The starting design was a nanobody of 124 residues, set against a putative pterin-4-alpha-carbinolamine dehydratase from Microlunatus. All structures and binding outcomes here were predicted by computer, and none was measured.

Target sequence: MTRLTAAEIATGLEDLPNWTLSDDQTSISTSFELADFVAALDLVNQIGHEAEQRNHHPDIDIRWNTVTLVLSTHSAGGLTHKDLELARQINELMGLEEE

Starting nanobody: QVQLQESGGGLVQAGGSLRLSCATSTHISRLFLMAWFRQAPGKEREFVAVLRNSSGRTDYANSVKNRFTISRDNAKNTVYLQMNSLKPEDTAVYYCAAGNPLYGAREIEGYRNWGQGTQVTVSS

The two are predicted to dock like this:
């Protein structure tokens, strides 16, 4: 499990414009504002399914219709490809893929 | 990039039944919402039914409630619309759609993937 370099992070984030890198470059985060609370639960359940399949899980915060996700690889002390891959899959689920 | 393909439309007498199918190019488990919309001649496309994949909950337009049933078969990656007690007012092109939860489940704006439509004609 290999921690990404700053250059690798920058390259990996080129296709993830809705994800924000933390100041210390150890995590990435995004928020989605859904139509209502039921929709927020729909998102969380789908992300949960993806996370379980990958054995890699985000921090998930639900505030009414707003879901905030934080990805990091704690055992590596920062970001790994697992974080970028799950972020891309989440964007794909939401229909936010480029092109 | 979900591809959707409807089938099962046709001509039917009032009071009859039809079952529409919508095949999806991806596993249904990877989709949030599957819905049917319809468009009658000279009218705007309107919501008919929706299925929330994660919970299995369904919702229906008032005009079709208790007559239409949306369902799925995950093994076949297919969504169905069972239409019973059909009326001439149900005549329309029926579209299958896949959407996300950013909009309300009845709102057309949340549906980015659409089939080509299948014609249903109900004669009196």
């Amino acid at each position: 499990m290999t921690r990404l370099t700053a250059a690798e992070i920058a390259t990996g984030l080129e296709d993830l414009p809705n994800w924000t890198l933390s100041d210390d470059q150890t995590s990435i985060s995004t928020s989605f504002e859904l139509a209502d609370f039921v929709a927020a639960l729909d998102l969380v359940n789908q992300i949960g399914h993806e996370a379980e399949q990958r054995n890699h899980h985000p921090d998930i915060d639900i505030r009414w219709n707003t879901v905030t996700l934080v990805l990091s690889t704690h055992s590596a002390g920062g970001l790994t490809h697992k974080d970028l891959e799950l972020a891309r899959q989440i964007n794909e689920l939401m229909g936010l893929e480029e092109e | 990039q979900v591809q959707l393909q409807e089938s099962g439309g046709g001509l039917v007498q009032a009071g009859g039944s039809l079952r529409l199918s919508c095949a999806t190019s991806t596993h249904i488990s990877r989709l949030f919402l599957m819905a049917w919309f319809r468009q009658a001649p000279g009218k705007e496309r309107e919501f008919v039914a929706v299925l929330r994949n994660s919970s299995g909950r369904t919702d229906y337009a008032n005009s079709v409630k208790n007559r239409f049933t949306i369902s799925r078969d995950n093994a076949k990656n297919t969504v169905y619309l069972q239409m019973n007690s059909l009326k001439p007012e149900d005549t329309a092109v029926y579209y299958c759609a896949a959407g996300n939860p950013l909009y309300g489940a009845r709102e057309i704006e949340g549906y980015r993937n659409w089939g080509q439509g299948t014609q249903v004609t109900v004669s009196s």

Residues are numbered sequentially along each chain, not by an antibody scheme. In CDR1, the binder's Phe32 lay against target Asp42, Leu43, Gln46, Leu93 and Met94. The backbones of Ser29 and Leu31 hydrogen-bonded to target Gln46, and Arg30 formed a salt bridge with target Glu92. In CDR2, Arg52 and Ser54 both engaged target Asp42. In CDR3, Pro101 rested on target Leu34, Ala39 and Met94 and made a backbone hydrogen bond with Ala35, while Leu102 met target Met94. Each trial was compared with the parent, meaning the best design up to that point.

Trial 1 made the substitution Arg52→Tyr in CDR2. The arginine had lain against target Val38 and formed a salt bridge with Asp42. The variant underperformed the parent in silico by a wide margin, and it could not be placed reliably on the target. Tyrosine has no positive charge to pair with a carboxylate, which was the likely cause.

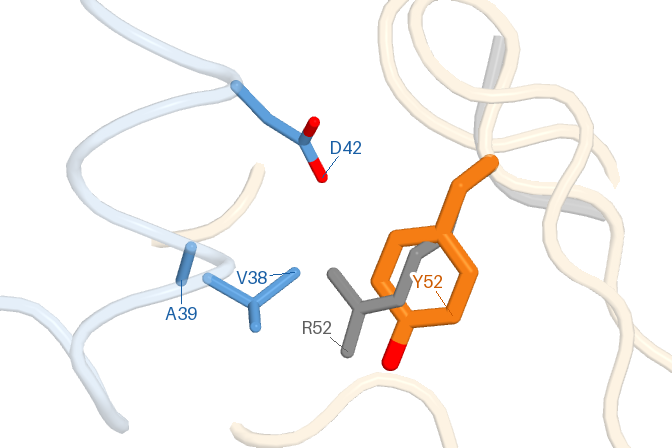
Arg52→Tyr near target Val38, Ala39 and Asp42, with the old side chain gray, the new one orange and the target's residues blue. Throughout, dashed lines are the polar contacts of just the one model drawn; a bond that most other predictions lack is treated as absent in the text.

Trial 2 combined Arg57→Leu in CDR2 with Gly104→Pro in CDR3. Arg57 had no lasting contact, and Gly104 only grazed target Ala35. This pair outperformed the parent in silico and was carried forward. Pro104 now rested on Ala35, and Leu57 brushed target Val38. The binder's Ser54 moved its hydrogen bond from target Asp42 to Asn45, and Arg30 lost its salt bridge. Proline may have stiffened the loop while adding nonpolar contact, but neither substitution was tested alone.

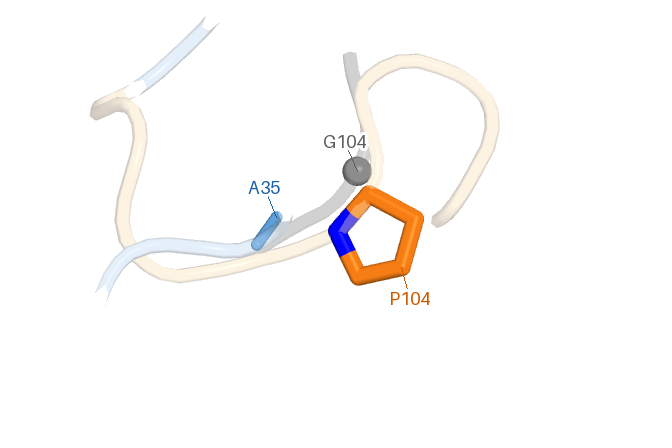
Gly104→Pro beside target Ala35.

Trial 3 introduced Leu57→Ile, Asn100→Thr, Pro104→Gly and Arg112→Lys. Pro104 had sat on target Ala35, Leu57 and Asn100 had skimmed target Val38 and Met94 respectively, and Arg112 had no regular partner. In silico the variant roughly matched the parent, which was retained. Ile57 and Thr100 made no steady contact, Gly104 grazed Ala35, and Lys112 just reached target Met94 and Gly95. The proline was evidently dispensable in this combination, a reason for caution in crediting it with the earlier gain.

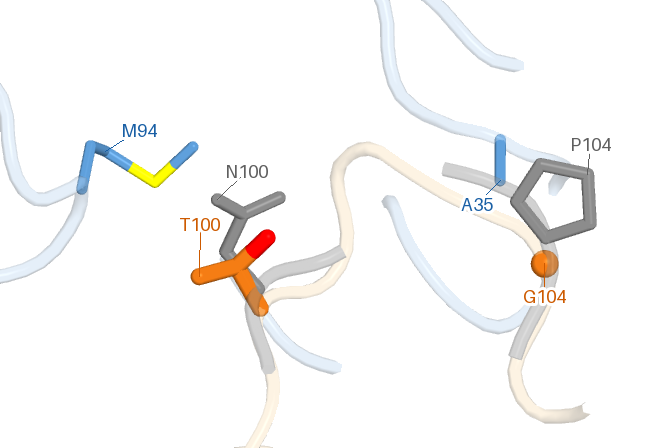
Pro104→Gly and Asn100→Thr with target Ala35 and Met94.

Trial 4 tested Leu102→Phe in CDR3, where the leucine had leaned on target Met94. The design outperformed its parent in silico and replaced it. Phe102 kept Met94 and also reached Leu34 and the target's own Phe32. The larger, flat ring probably covered a hydrophobic patch that leucine could only partly span.

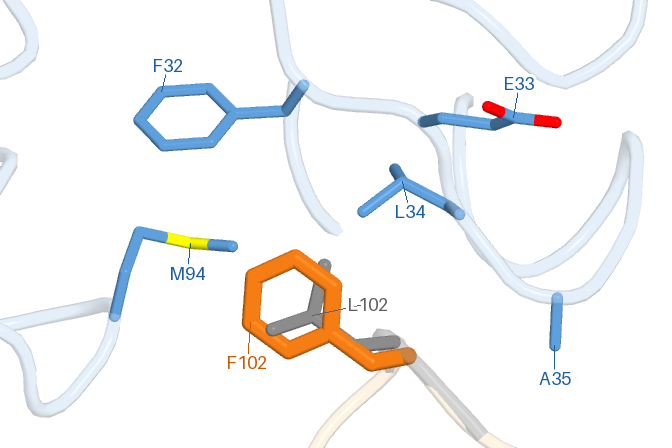
Leu102→Phe among target Phe32, Glu33, Leu34, Ala35 and Met94.

Trial 5 brought together Ser29→Asn, Arg30→Phe, Phe32→Thr and Ser55→Tyr. Ser29 had bonded to target Gln46 through its backbone, Arg30 and Ser55 had only glancing contacts, and Phe32 had filled the space among target Asp42, Leu43, Gln46, Leu93 and Met94. The result was severe underperformance in silico. Thr32 held no steady contact, and the binder's Leu31 moved onto Asp42, Leu43 and Leu93, giving up its bond to Gln46. Arg52 lost its salt bridge. Asn29 bonded to the backbone of target Leu93, Phe30 lay on Gln46, and Tyr55 met Leu41 and Asn45. These new contacts apparently could not make up for the missing ring and ion pair, though the blame could not be assigned to one substitution.

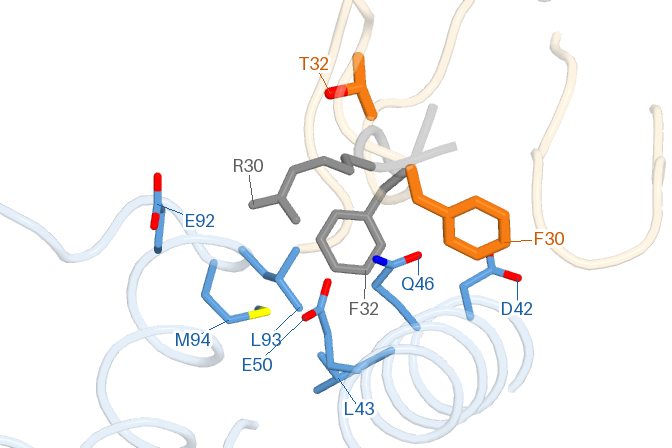
Phe32→Thr and Arg30→Phe facing target Asp42, Leu43, Gln46, Glu50, Glu92, Leu93 and Met94.

Trial 6 paired Phe32→Tyr with Pro104→Gly. The binder's Phe32 had sat between the target helices carrying Leu43 and Leu93, and Pro104 against Ala35. The variant heavily underperformed the parent in silico. Tyr32 kept close contact only with target Asp42, and Gly104 hardly reached Ala35. The binder's Ser29 lost its bond to target Gln46, and its Arg30 came near the like-charged target Arg54. A hydroxyl in a largely nonpolar site may have displaced CDR1, with the glycine possibly adding to the harm.

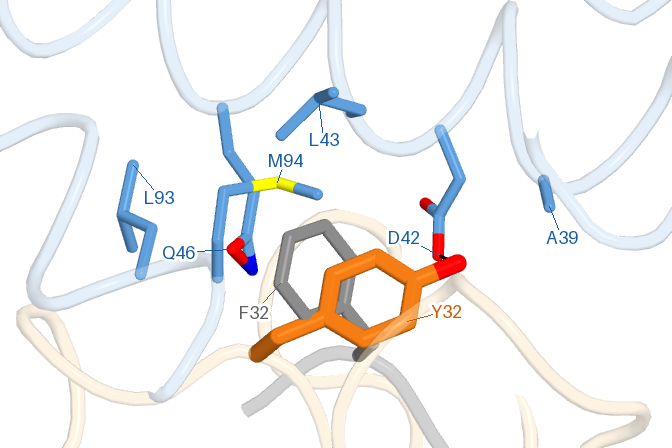
Phe32→Tyr with target Ala39, Asp42, Leu43, Gln46, Leu93 and Met94.

Trial 7 changed a single CDR2 residue, Ser55→Asn. The serine had been in slight contact with target Asp42. In silico, the asparagine version underperformed. Asn55 found no stable partner, and neighbouring Ser54 switched its hydrogen bond from target Asn45 back to Asp42. Such small shifts did not clearly explain the loss.

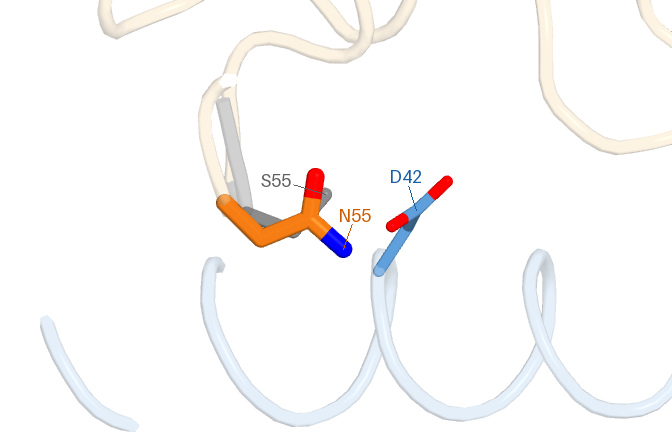
Ser55→Asn near target Asp42.

Trial 8 made the substitutions Ser29→Arg, Asn53→Thr, Pro101→Ile and Arg112→Lys. Ser29 had its backbone bond to target Gln46, while Asn53 and Arg112 had no steady contacts. Pro101 had rested on target Leu34 and Met94 and bonded to the backbone of Ala35. Together the substitutions outperformed the parent in silico, and all four were carried forward. Ile101 preserved the proline's contacts and added target Ala39 and Leu43. Arg29 kept the backbone bond, Thr53 brushed Gln46, and Lys112 stayed clear. Fuller hydrophobic packing by the branched isoleucine was the most plausible reason, although it was not isolated.

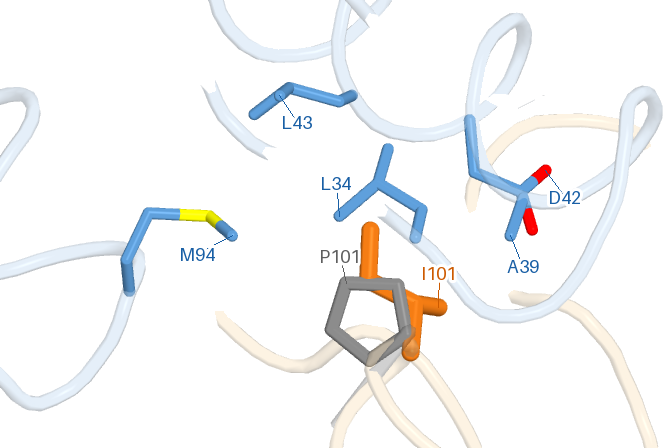
Pro101→Ile with target Leu34, Ala39, Asp42, Leu43 and Met94.

Trial 9 joined Arg30→Phe to Arg52→Lys. Arg30 had loosely touched target Gln46, Glu50, Gln89, Glu92 and Leu93, and Arg52 had held Val38 and Asp42. The variant underperformed in silico, and by a great deal. Lys52 only skimmed Val38 and Asp42, with no salt bridge, and Phe30 grazed Gln46. The binder's Leu31 lost its bond to Gln46, and Ile101 lost target Met94. Charge alone seemed insufficient at position 52, perhaps because lysine lacks the reach and flat hydrogen-bonding group of arginine. Phe30 may also have contributed.

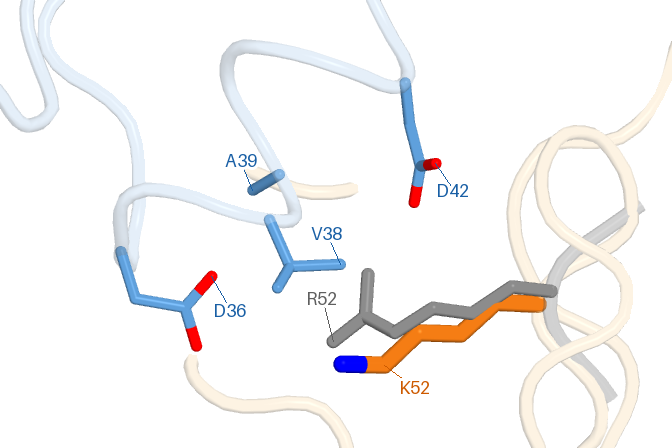
Arg52→Lys near target Asp36, Val38, Ala39 and Asp42.

Trial 10 tried Arg52→Met alone, again replacing the partner of target Val38 and Asp42. This design greatly underperformed the parent in silico, and its position on the target was uncertain. Methionine mimics the long nonpolar stem of arginine but not its charged tip, so the tip was probably essential.

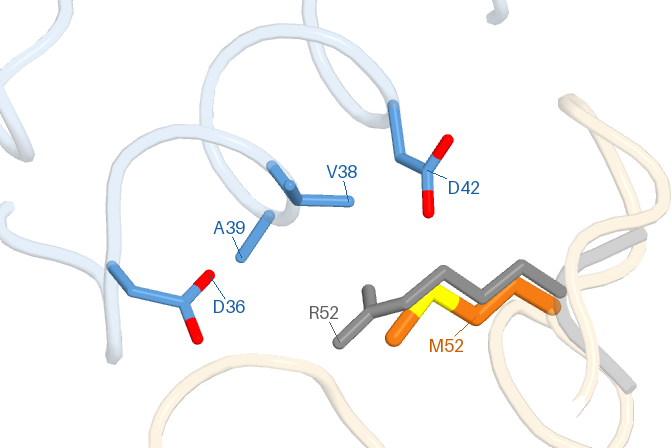
Arg52→Met near target Asp36, Val38, Ala39 and Asp42.

Trial 11 combined Phe32→Arg, Arg52→Val, Ser55→Arg and Pro104→Met. The binder's Phe32 had occupied the site around target Leu43 and Leu93, Arg52 had paired with Asp42, Ser55 had grazed that same aspartate, and Pro104 had met Ala35. Underperformance in silico was drastic, and no dependable binding arrangement emerged. Putting a charge into the nonpolar site and removing the salt bridge were both likely causes, but their effects could not be separated.

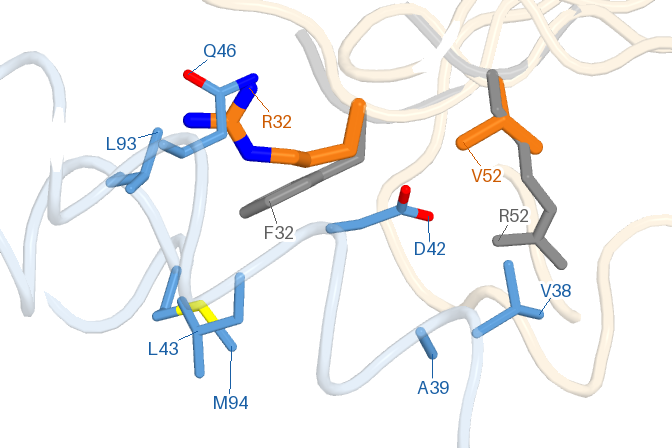
Phe32→Arg and Arg52→Val, laid onto the earlier design's pose, with target Val38, Ala39, Asp42, Leu43, Gln46, Leu93 and Met94.

Trial 12 made the substitution Leu57→Ser, at a residue that had lightly touched target Val38. The variant was about level with the parent in silico and was not adopted. Ser57 made no consistent contact. With isoleucine also tolerated earlier, this position appeared to be peripheral.

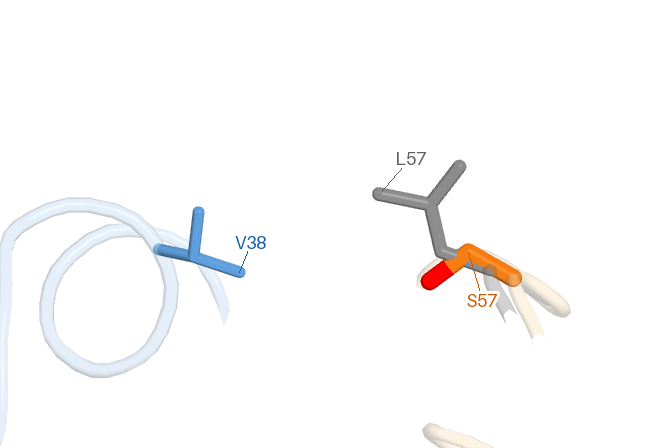
Leu57→Ser near target Val38.

Trial 13 coupled Arg30→Ser with Phe102→Leu. Arg30 had made only light contacts, whereas Phe102 had covered target Phe32, Leu34 and Met94. The pair underperformed in silico. Ser30 brushed target Gln46 and Leu93, Leu102 held only Met94, and the binder's Ile101 lost that methionine. This mirrored trial 4 and pointed to the missing aromatic ring, without excluding a cost at position 30.

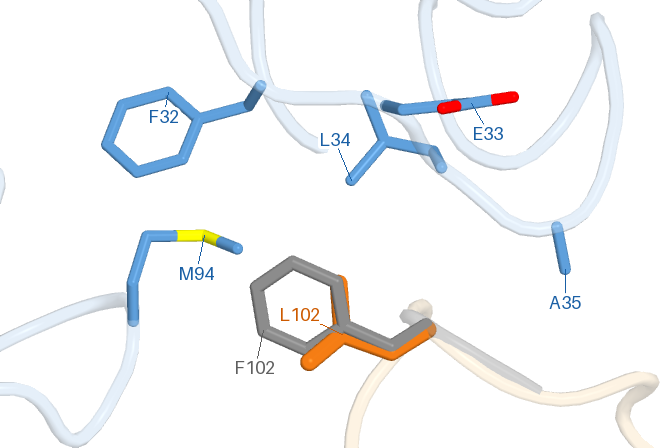
Phe102→Leu with target Phe32, Glu33, Leu34, Ala35 and Met94.

Trial 14 examined Phe32→Tyr by itself. The binder's phenylalanine had contacted target Asp42, Leu43, Gln46, Leu93 and Met94. Compared with the parent, the tyrosine design underperformed in silico. Tyr32 kept Asp42, Gln46 and Leu93 and gained a hydrogen bond to the Leu93 backbone, but it lost Leu43 and Met94. The binder's Leu31, Ile101 and Phe102 also lost their hold on target Gln46, Met94 and Phe32, respectively. Accommodating the hydroxyl seemed to cost more in packing than its hydrogen bond returned.

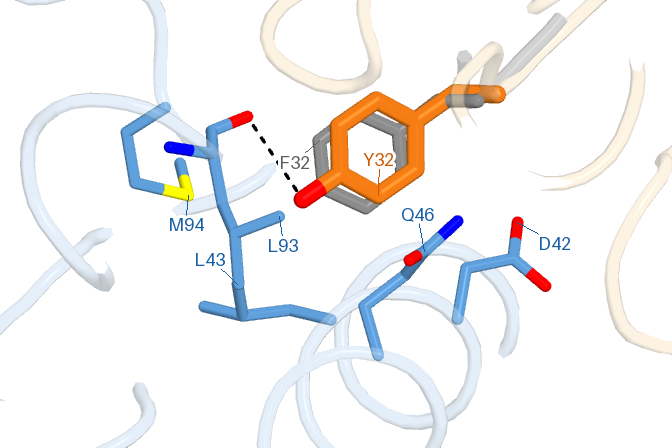
Phe32→Tyr among target Asp42, Leu43, Gln46, Leu93 and Met94.

Trial 15 comprised Arg29→Tyr, Ser54→Asp, Leu57→Ser and Tyr103→Phe. Arg29 had its backbone bond to target Gln46. Ser54 had grazed target Asp42 and Asn45, Leu57 had grazed Val38, and Tyr103 had grazed Ala35. The combination underperformed the parent in silico. Tyr29 and Phe103 behaved like their predecessors, and Ser57 made no lasting contact. Asp54 touched and hydrogen-bonded to Asn45 but sat close to Asp42, and the binder's Leu31 lost its bond to Gln46. Repulsion between the carboxylates was a likely cause.

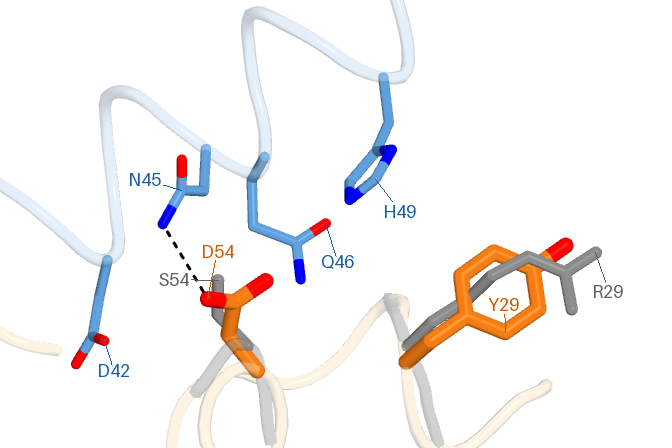
Ser54→Asp and Arg29→Tyr with target Asp42, Asn45, Gln46 and His49.

Trial 16 isolated Ser54→Asp, replacing the serine that skimmed target Asp42 and Asn45. On its own, this substitution also underperformed in silico. Asp54 again bonded to Asn45 while lying near Asp42, and Leu31 again lost target Gln46. The binder's Arg52 gained a salt bridge with target Asp36, which did not rescue the design. An acid beside Asp42 thus seemed enough to account for a loss.

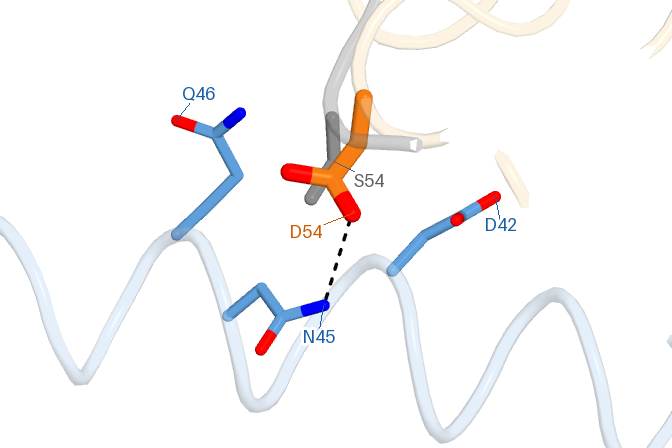
Ser54→Asp beside target Asp42, Asn45 and Gln46.

Trial 17 tested Phe32→Val, exchanging the binder's ring that lay between target Leu43, Leu93 and their neighbours. The variant underperformed sharply in silico. Val32 only just reached target Asp42 and Gln46. The binder's Leu31 lost its bond to Gln46, and Phe102 lost the target's Phe32. Valine is nonpolar but was probably too short to fill the site, so size mattered as well as hydrophobicity.

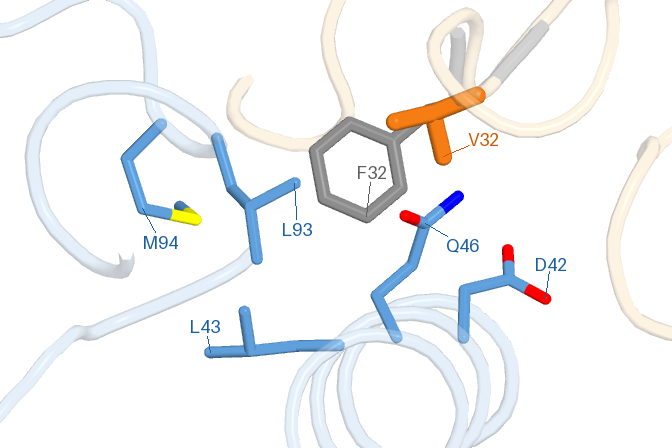
Phe32→Val with target Asp42, Leu43, Gln46, Leu93 and Met94.

Trial 18 made the substitutions Arg29→Ser, Ile101→Pro, Phe102→Leu and Tyr103→Leu. Arg29 had bonded to target Gln46 through its backbone. Ile101 and Phe102 had together covered target Phe32, Leu34, Ala39, Leu43 and Met94, and Tyr103 had brushed Ala35. In silico, this design underperformed the parent very substantially. Ser29 and Leu103 kept the old contacts, but Pro101 no longer reached Leu43, and Leu102 retained only Met94. Shrinking both hydrophobic side chains in CDR3 was the probable cause.

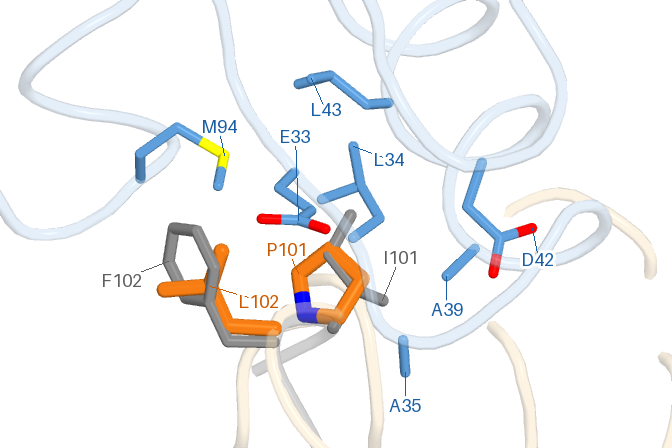
Ile101→Pro and Phe102→Leu with target Glu33, Leu34, Ala35, Ala39, Asp42, Leu43 and Met94.

The best design overall was the one from trial 8. It carried Ser29→Arg, Asn53→Thr, Arg57→Leu, Pro101→Ile, Leu102→Phe, Gly104→Pro and Arg112→Lys. It far outperformed the starting nanobody in silico, and its interface was predicted with confidence.

Final nanobody: QVQLQESGGGLVQAGGSLRLSCATSTHIRRLFLMAWFRQAPGKEREFVAVLRTSSGLTDYANSVKNRFTISRDNAKNTVYLQMNSLKPEDTAVYYCAAGNIFYPAREIEGYKNWGQGTQVTVSS

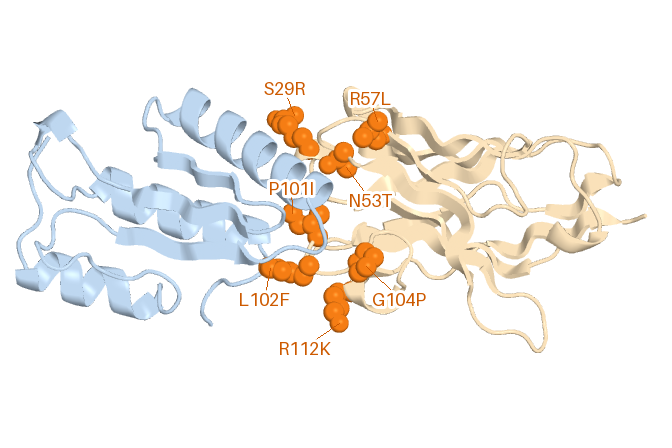
The whole final complex, with the target pale blue, the binder pale orange and the side chains that differ from the start as orange spheres.

For this target, the predictions favored a binder that covered the hydrophobic surface around Leu34, Leu43, Leu93 and Met94 and supplied a partner for Asp42. Binder position 32 called for phenylalanine, large and free of polar groups, and position 52 for arginine, lying along target Val38 and pairing with Asp42. In CDR3, an aromatic ring was favored at 102. Isoleucine at 101 and, less certainly, proline at 104 belonged to the best design, though neither was tested alone. Backbone hydrogen bonds from binder positions 29 and 31 to target Gln46, and from 101 to target Ala35, completed the interface, while position 57 tolerated change. The predictions argued against smaller or more polar residues at 32, replacing the arginine at 52, an acid at 54, asparagine at 55, and giving up established packing for a new hydrogen bond.